# Fitting an antibody Fv to a type I restriction enzyme S subunit

The surface this antibody covers, on the S subunit of a bacterial type I restriction enzyme, is made of a short helix, the glycine-rich loop after it, nearby strand residues and a second, polar loop. Every structure and binding effect described here comes from computation, not measurement.

Target sequence: MGDVQALRKALSAGIDQRHHYLAVQLDYETSEHAGAGGMFQVISLEDEDGKDFTHLVDQGQHYASLDELKDDIASALKVEAGQVELEVV

Starting Fv: VH: QVQLQQSGAEVKKPGESLKISCKGSGYTFTGYFIGWVRQMPGKGLEWMGIIFPGNGDTRYSPSFQGQVTISADKSISTAYMQWSSLKASDTAMYYCARLLILRPSPDSSLYSISLDIWGQGTMVTVSS VL: DIQMTQSPSTLSASVGDRVTITCRASQSISSRLAWYQQKPGKAPKLLIYQASTLQSGVPSRFSGSESGTEFTLTISSLQPDDFATYYCQQGASSVSTFGQGTKLEIK

Here is the predicted structure of the unmutated complex.
Amino acid sequence: MGDVQALRKALSAGIDQRHHYLAVQLDYETSEHAGAGGMFQVISLEDEDGKDFTHLVDQGQHYASLDELKDDIASALKVEAGQVELEVV
Amino acid sequence: QVQLQQSGAEVKKPGESLKISCKGSGYTFTGYFIGWVRQMPGKGLEWMGIIFPGNGDTRYSPSFQGQVTISADKSISTAYMQWSSLKASDTAMYYCARLLILRPSPDSSLYSISLDIWGQGTMVTVSS
Amino acid sequence: DIQMTQSPSTLSASVGDRVTITCRASQSISSRLAWYQQKPGKAPKLLIYQASTLQSGVPSRFSGSESGTEFTLTISSLQPDDFATYYCQQGASSVSTFGQGTKLEIK
């Protein structure tokens, strides 16, 4: 009984703990005014607790897509891209 | 390591054409503007123009508009500057550099432009 | 068109001196200014951007400040490696401009 309940808790937490859930604030306006319209730079990157992870991205880069950004974050974290989930805020 | 590697020095005669190159490595080439800067012998730095390799858009300083062509081939991470007919007054060092464009804060509507990574320069000598 | 006027043209100083170099913009640019160091035969190197932010790897003896349209680069204690030409650059318009340069020479 304790082992089953602990396993259920670990599986739920493990699924969430194996993935990185990050909120991202994007800047389309600077990219458009600079001449890179349709692209964006990253203003901030935070986890669910509001901890700052902005250092994982290159804020000077104009990104073409969220997939491109996700790949860079995954590389910086040394995980697979499928382990990174982004929410645009 | 982020680098811009420029093509070698050129010695040309007036009226000849020239295309010089600037190859980027160690970063996402299509995600940054590339600028070109001229330095005539013994003189200061002159902004010539910029390109965004991601979409190929260019913008020239007025004194260089129509005088040179800036281009890029994103498939090989390379920017170019080209003259159709060189003049003796084109004798100069030519630098490419990567633009850093940033807001100072999330709430700012202003951004600033600087040149954070520079190529080693290409010396172009045009003499009769 | 934003003009940048840099002074002095040449500055002679000794190792250990505090030196200042000044750049004035022809109109307000709101901290959008960069400083570069260039040694003979070498490409310029970014020192400071956004008027006062040090580029990574630049020694802390370099600092930048702003008052209105006037910008100052300060070297607090001059080292032998600091003898070079310095340029300011406005980053406020899509077509940028440089100051004329300041040559810092050993006295």

Numbering runs sequentially along each chain, without an antibody scheme. The starting contacts come from the heavy chain, with none from the light. Heavy CDR-H1 meets the target's Asp58 to His62 loop, CDR-H2 lies around target Gly35 and Met39, and CDR-H3 reaches the helix and strands. Each mutant is built on and compared with the current lead, initially the starting Fv.

## 1. Heavy Tyr32 to Pro and Phe33 to Leu

Heavy Tyr32 rests against target Gly60 and Gln61, hydrogen bonding to Asp58 and the Gln61 backbone. Heavy Phe33 covers target Ala34, Gly35 and Ala36.

What this pair produces is far weaker predicted binding, so it is dropped. The mutant has no reliable docked position from which to read contacts. Proline may distort the loop as well as removing the aromatic ring, but the swaps aren't separated here.

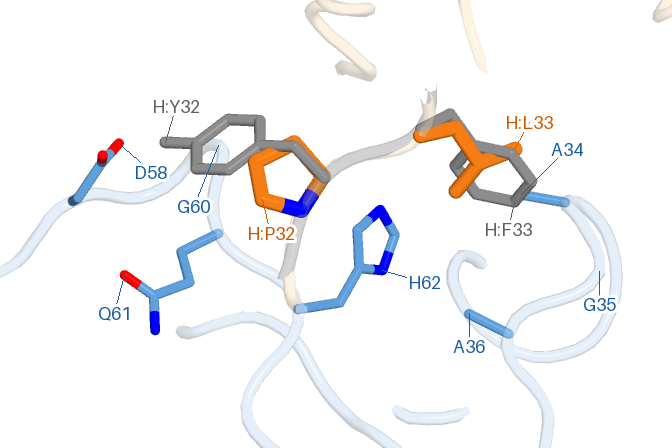
Heavy Tyr32 to Pro and Phe33 to Leu overlaid on the earlier pose, with old side chains gray, new ones orange, and target residues including Ala34, Asp58 and Gln61 blue. Dashes in these pictures mark polar contacts in a single prediction; the text goes by what most predictions agree on, which may be fewer bonds.

## 2. Heavy Thr30 to Asn and Gly31 to Glu

Heavy Thr30 grazes target Met39, while heavy Gly31 hydrogen bonds with target His62, backbone to backbone.

The double swap sharply reduces predicted affinity, and the lead stays. No trustworthy complex emerges. Glutamate might crowd the backbone pairing or repel nearby target Glu68, though the asparagine could contribute too.

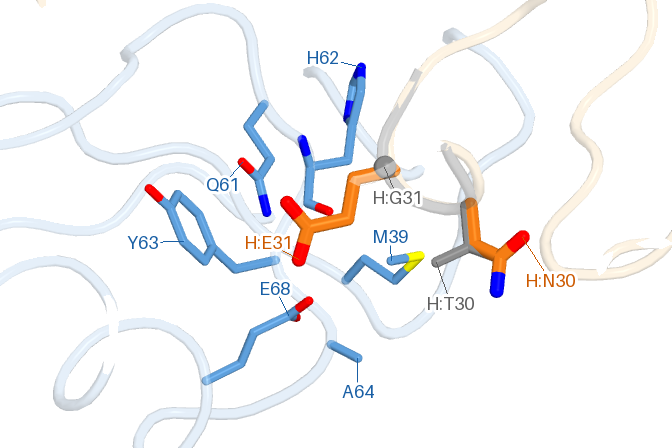
Heavy Thr30 to Asn and Gly31 to Glu overlaid on the earlier pose, near target Met39, His62 and Glu68.

## 3. Heavy Gly31 to Ser

This time heavy Gly31, the backbone partner of target His62, changes alone.

I'd call this a big loser for predicted binding, and it isn't kept. Even this small side chain leaves the docking uncertain. My inference is that glycine's size or backbone freedom helps the loop settle against the target.

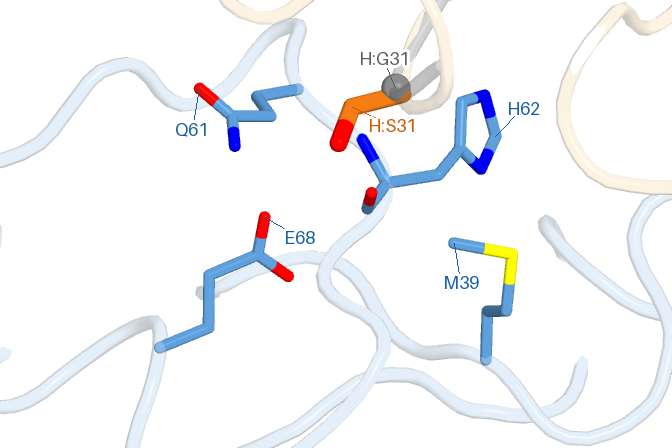
Heavy Gly31 to Ser overlaid on the earlier pose, near target Gln61 and His62.

## 4. Heavy Tyr32 to Arg and Asn55 to Val

Heavy Tyr32 bonds to target Asp58 and lies along Gly60 and Gln61. Heavy Asn55 hydrogen bonds to the backbone of target Gly35.

With both swaps present, the binder's hold is expected to loosen, so neither is kept. Heavy Arg32 forms a salt bridge with target Asp58 and bonds to the Gly60 backbone, but both it and heavy Thr28 lack the earlier packing against target Gln61. Heavy Val55 finds no steady partner. The new charge pair apparently can't cover the losses.

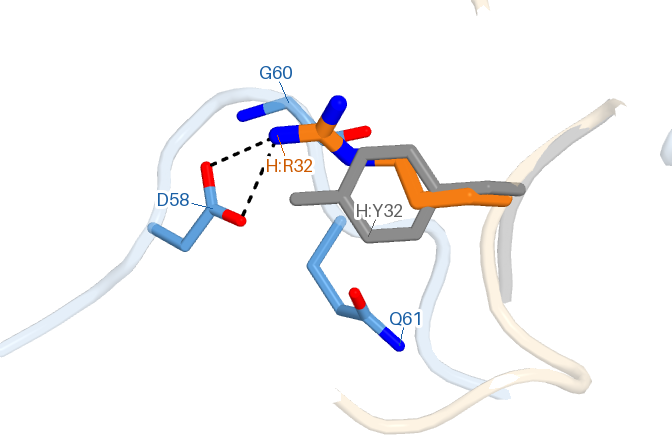
Heavy Tyr32 to Arg with target Asp58, Gly60 and Gln61.

## 5. Heavy Phe52 to Met

Heavy Phe52, in CDR-H2, sits against target Ala36, Met39 and His62.

Methionine here: a better predicted binder, and now the current lead. It touches the same target residues. Elsewhere, heavy Arg59 gains a hydrogen bond to the target His33 backbone, heavy Asn55 loses its bond to target Gly35, and heavy Arg103 stops packing against target Asp27. A flexible hydrophobic chain may fit between the target's loops more easily than a rigid ring.

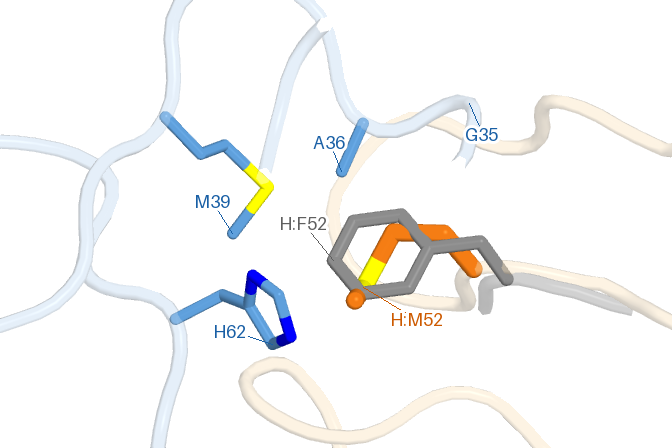
Heavy Phe52 to Met with target Ala36, Met39 and His62.

## 6. Heavy Asp107 to Asn

Heavy Asp107 is in CDR-H3 and makes no lasting contact with the target.

Taken on its own, the swap appears binding-neutral in the prediction, and the lead is unchanged. Asparagine doesn't engage the target either, which probably explains why removing the charge matters so little.

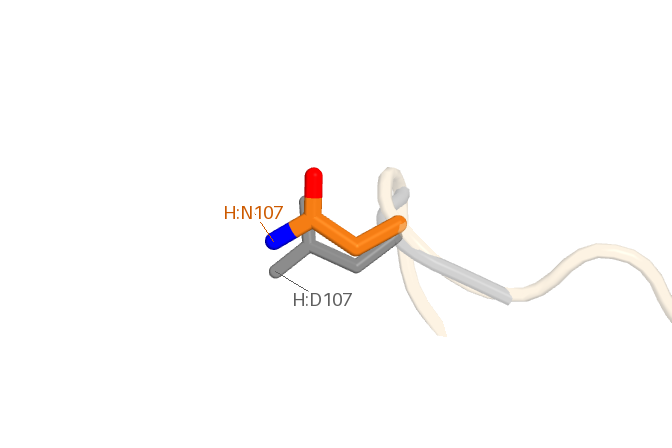
Heavy Asp107 to Asn, with no target residue close enough to draw.

## 7. Heavy Tyr111 to Val

Heavy Tyr111, in CDR-H3, leans on the target helix at Thr30 and His33 and hydrogen bonds to His33.

What valine produces is much weaker computed binding, so tyrosine stays. Valine still touches those helix residues, but the hydrogen bond goes, and heavy Leu102 comes off target Gln59. A short, branched side chain likely can't cover the helix as the ring does.

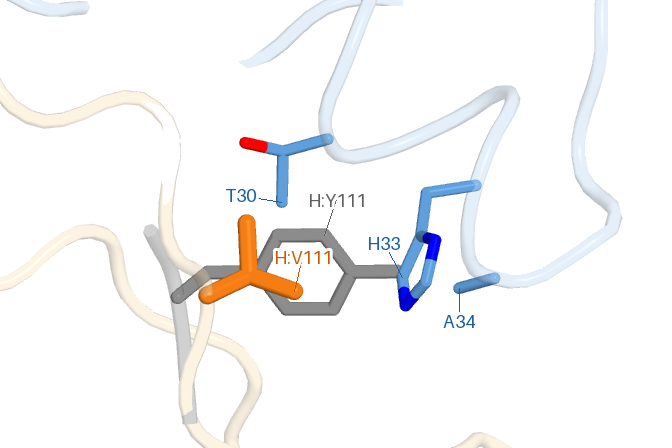
Heavy Tyr111 to Val with target Thr30, His33 and Ala34.

## 8. Heavy Asp57 to Phe and Leu110 to Gly

Heavy Asp57, in CDR-H2, only brushes target Gly35. Heavy Leu110, in CDR-H3, has no steady target partner.

The pair enhances predicted affinity, and both swaps join the current lead. Heavy Phe57 lies against target Gly35, while heavy Gly110 stays unengaged. Heavy Asn55 regains its bond to target Gly35 and heavy Tyr111 reaches target Ala34. Meanwhile, heavy Arg59 and Tyr111 lose their bonds to target His33, and heavy Leu102 leaves target Gln59.

Glycine exposes backbone that an aromatic ring can lie on, which could explain the gain. So could a more flexible CDR-H3, and neither swap is tested alone.

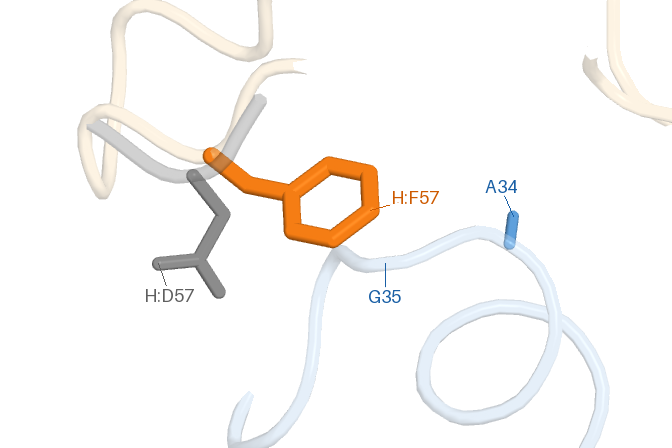
Heavy Asp57 to Phe with target Ala34 and Gly35.

## 9. Heavy Pro104 to Leu

Heavy Pro104 follows Arg103 in CDR-H3 and has no persistent target contact.

With leucine in place, the hold is predicted to tighten, making this the current lead. Leucine has no steady contact either, but heavy Leu102 returns to target Gln59, and heavy Arg103 packs against target Asp27 and Ile43. The effect looks indirect: lifting proline's backbone constraint may let its neighbors seat better.

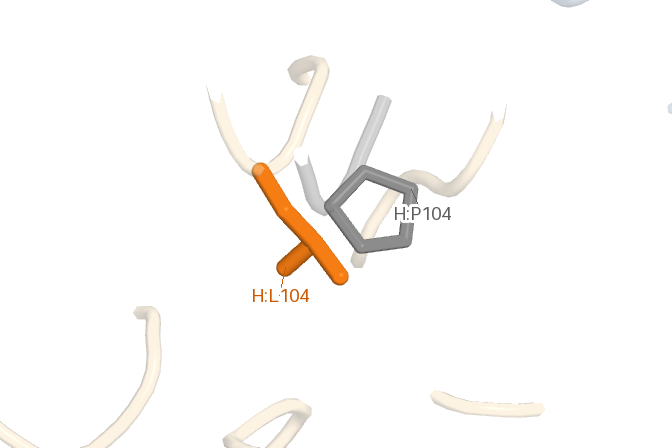
Heavy Pro104 to Leu, with no target residue within drawing range.

## 10. Heavy Thr28 to Ser

Heavy Thr28, in CDR-H1, rests against target Gln61.

Serine here: no real change in predicted binding, and no change of lead. It keeps the packing and adds a hydrogen bond to target Gln61. That bond may earn little because it replaces bonds to water.

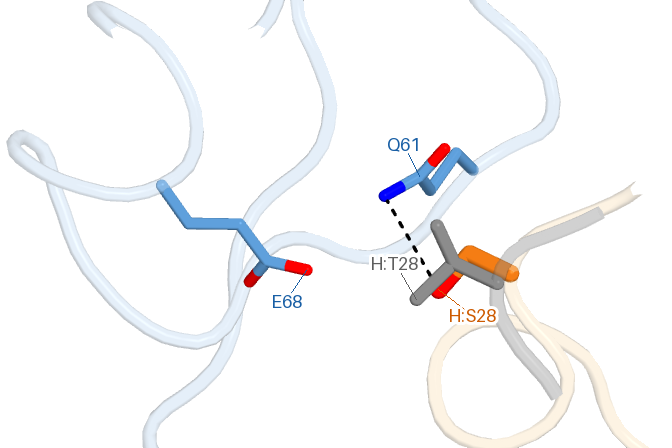
Heavy Thr28 to Ser with target Gln61 and Glu68.

## 11. Heavy Tyr32 to Phe

This swap removes just the hydroxyl from heavy Tyr32, a residue that bonds to target Asp58 and the Gln61 backbone while covering Gly60 and Gln61.

On its own, it appears neutral for modelled binding, and the lead keeps tyrosine. Phenylalanine loses the hydrogen bonds but retains the packing, suggesting that the ring does most of the work.

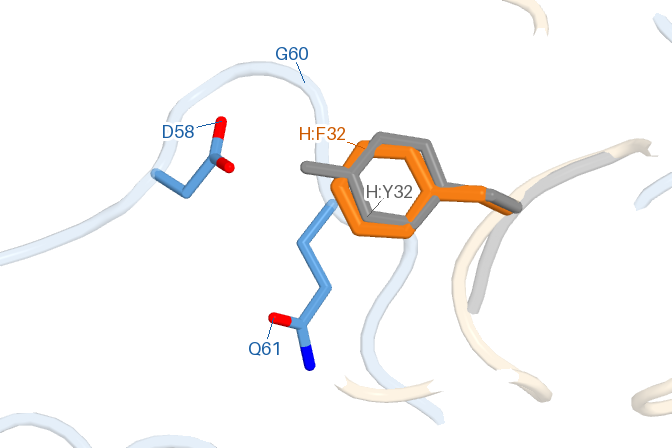
Heavy Tyr32 to Phe with target Asp58, Gly60 and Gln61.

## 12. Heavy Asn55 to Gly

In the current lead, heavy Asn55 hydrogen bonds to the target Gly35 backbone.

What glycine produces is essentially unaltered predicted binding, and it isn't adopted. The position no longer holds any steady contact, so that bond seems dispensable.

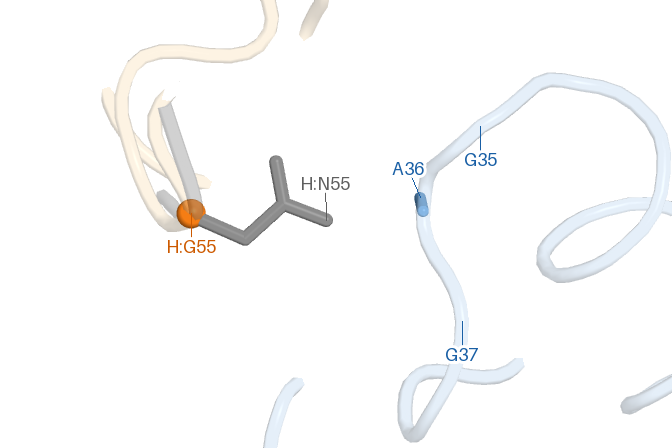
Heavy Asn55 to Gly with target Gly35, Ala36 and Gly37.

## 13. Heavy Gly31 to Ser and Tyr32 to Lys

Heavy Gly31 pairs with the target His62 backbone, and heavy Tyr32 engages target Asp58, Gly60 and Gln61.

Together the swaps reduce predicted affinity and are discarded. Heavy Ser31 keeps the backbone bond and touches target Gln61, so serine can dock in this background. Heavy Lys32 forms a salt bridge with target Asp58 and lies along Gly60 and Gln61, while heavy Thr28 loses target Gln61. Giving up the glycine, the ring or both could be responsible.

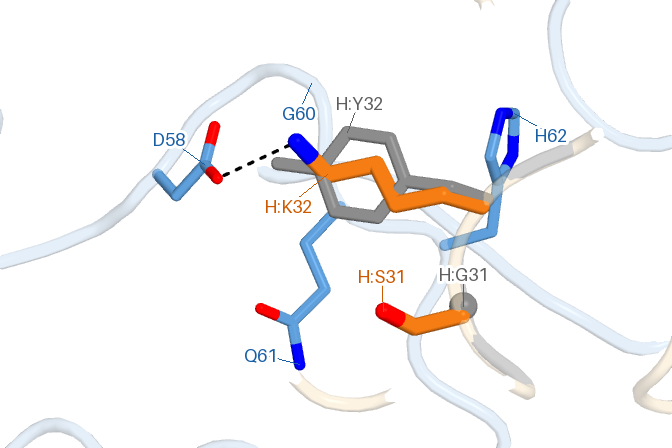
Heavy Gly31 to Ser and Tyr32 to Lys with target Asp58, Gly60, Gln61 and His62.

## 14. Heavy Arg103 to Ser

Heavy Arg103 forms a salt bridge with target Asp27 and packs against both it and Ile43, on the target's strands.

I'd call serine a loser for predicted binding, so arginine stays. Serine only skims target Asp27 and Thr30. Heavy Ile101 picks up target Ala34, but heavy Phe33 loses target His62 and heavy Tyr111 loses its bond to target His33. This acidic spot probably rewards arginine's charge and reach.

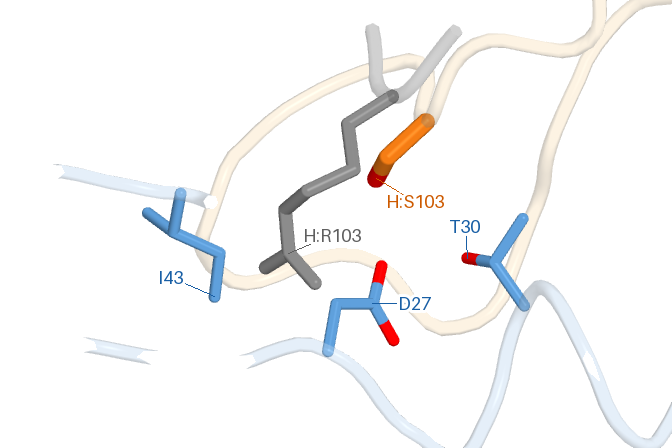
Heavy Arg103 to Ser with target Asp27, Thr30 and Ile43.

## 15. Heavy Gly31 to Gln and Asn55 to Arg

Both old residues bond to target backbone, heavy Gly31 at His62 and heavy Asn55 at Gly35.

The combination: a far worse predicted binder, and it is dropped. Heavy Gln31 keeps the backbone bond, packs against target His62 and bonds to target Gln61 and Glu68. Heavy Arg55 meets target Met39. However, the binder shifts, losing heavy Thr28's packing and Tyr32's bond at target Gln61, plus heavy Arg103's packing against target Asp27. Making room for the larger side chains may cost more than their contacts return.

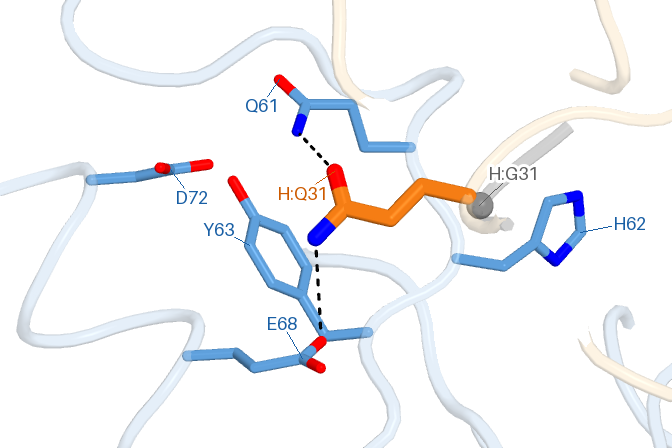
Heavy Gly31 to Gln with target Gln61, His62 and Glu68.

## 16. Heavy Phe33 to Leu

Heavy Phe33 now spans target Ala34, Gly35, Ala36 and His62.

Taken alone, leucine appears neutral for computed binding, and the lead stands. It only lightly touches target Ala34, Ala36 and His62. Heavy Met52 loses target His62 and heavy Tyr111 its bond to target His33, but heavy Asn55 bonds to the target Gly37 backbone and heavy Ile101 reaches target Ala34. Leucine may fill enough space for its neighbors to compensate. That points toward proline as the trouble in mutant 1, although the background differs.

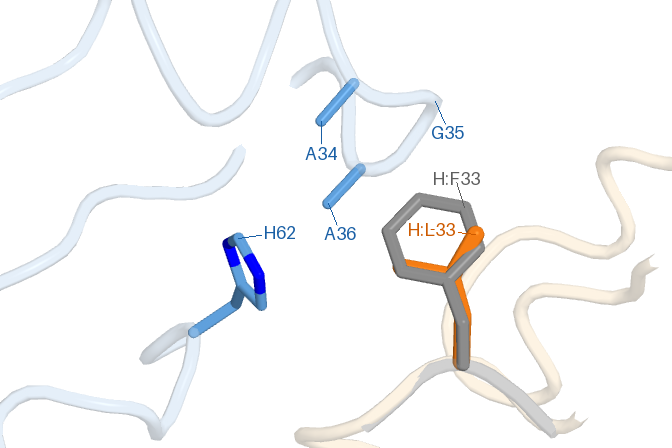
Heavy Phe33 to Leu with target Ala34, Gly35, Ala36 and His62.

## 17. Heavy Phe33 to Gly

Here the side chain of heavy Phe33, covering target Ala34 through Ala36 and His62, is removed entirely.

What that produces is far weaker predicted binding, so phenylalanine stays. Glycine holds no steady contact, and heavy Met52 trades target Met39 and His62 for Gly35. Heavy Tyr111 loses its bond to target His33, though heavy Ile101 gains target Ala34. I infer that hydrophobic bulk here both covers the target and supports heavy Met52.

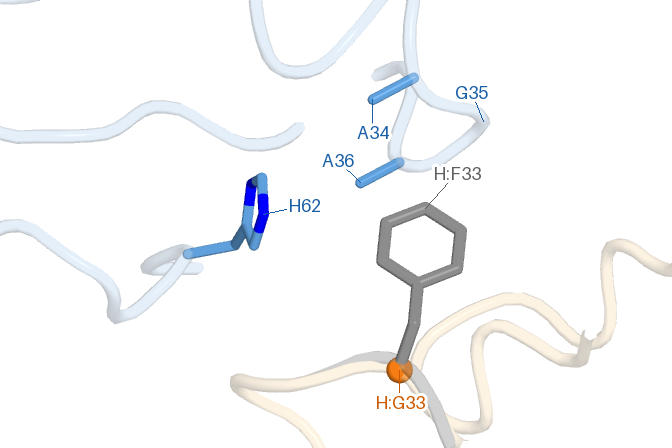
Heavy Phe33 to Gly with target Ala34, Gly35, Ala36 and His62.

## 18. Heavy Pro106 to Glu and Tyr111 to Trp

Heavy Pro106 just grazes target Ile43. Heavy Tyr111 covers target Thr30, His33 and Ala34 and bonds to His33.

These swaps greatly reduce predicted affinity and aren't kept. Heavy Glu106 packs against target Ile43, while heavy Trp111 retains target Thr30 and His33 but lacks the Ala34 contact and the hydrogen bond. A charge against a hydrophobic residue, an oversized ring or both may be at fault.

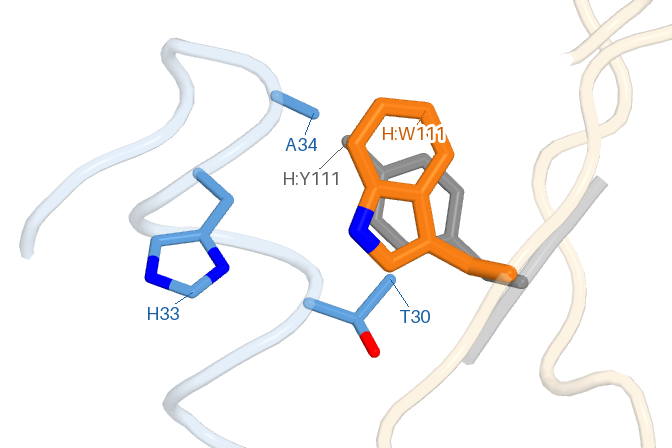
Heavy Tyr111 to Trp with target Thr30, His33 and Ala34.

## The best design and what the target wants

The overall best is mutant 9, carrying heavy Phe52 to Met, Asp57 to Phe, Pro104 to Leu and Leu110 to Gly, with the light chain unchanged. It is predicted to bind far better than the starting Fv, and its interface is modelled with confidence.

Final Fv: VH: QVQLQQSGAEVKKPGESLKISCKGSGYTFTGYFIGWVRQMPGKGLEWMGIIMPGNGFTRYSPSFQGQVTISADKSISTAYMQWSSLKASDTAMYYCARLLILRLSPDSSGYSISLDIWGQGTMVTVSS VL: DIQMTQSPSTLSASVGDRVTITCRASQSISSRLAWYQQKPGKAPKLLIYQASTLQSGVPSRFSGSESGTEFTLTISSLQPDDFATYYCQQGASSVSTFGQGTKLEIK

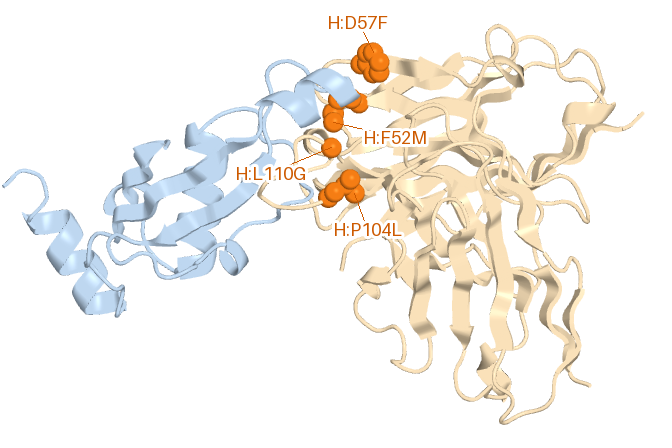
The whole final complex, with the target pale blue, the binder pale orange and side chains that differ from the start as orange spheres.

Along the target's polar loop, the predictions favor glycine at heavy 31 and an aromatic ring at heavy 32, with the hydroxyl optional. Over the glycine-rich loop they favor hydrophobic cover: phenylalanine or leucine at heavy 33, methionine at heavy 52, and phenylalanine at heavy 57, tested only alongside heavy Gly110. In CDR-H3 they favor heavy Arg103 facing target Asp27, heavy Tyr111 on the helix, and leucine over proline at heavy 104. Heavy Ile101, whose backbone bonds to target Gln41, is untested, while heavy 28, 55 and 107 each tolerate a single swap.

The predictions argue against adding a side chain at heavy 31, emptying heavy 33, or shortening heavy 103 or 111. Positive charges at heavy 32 also fare poorly, though they appear only in double mutants. Be wary of trading shape fit for an extra hydrogen bond or salt bridge, since several mutants here gain one and still lose predicted affinity.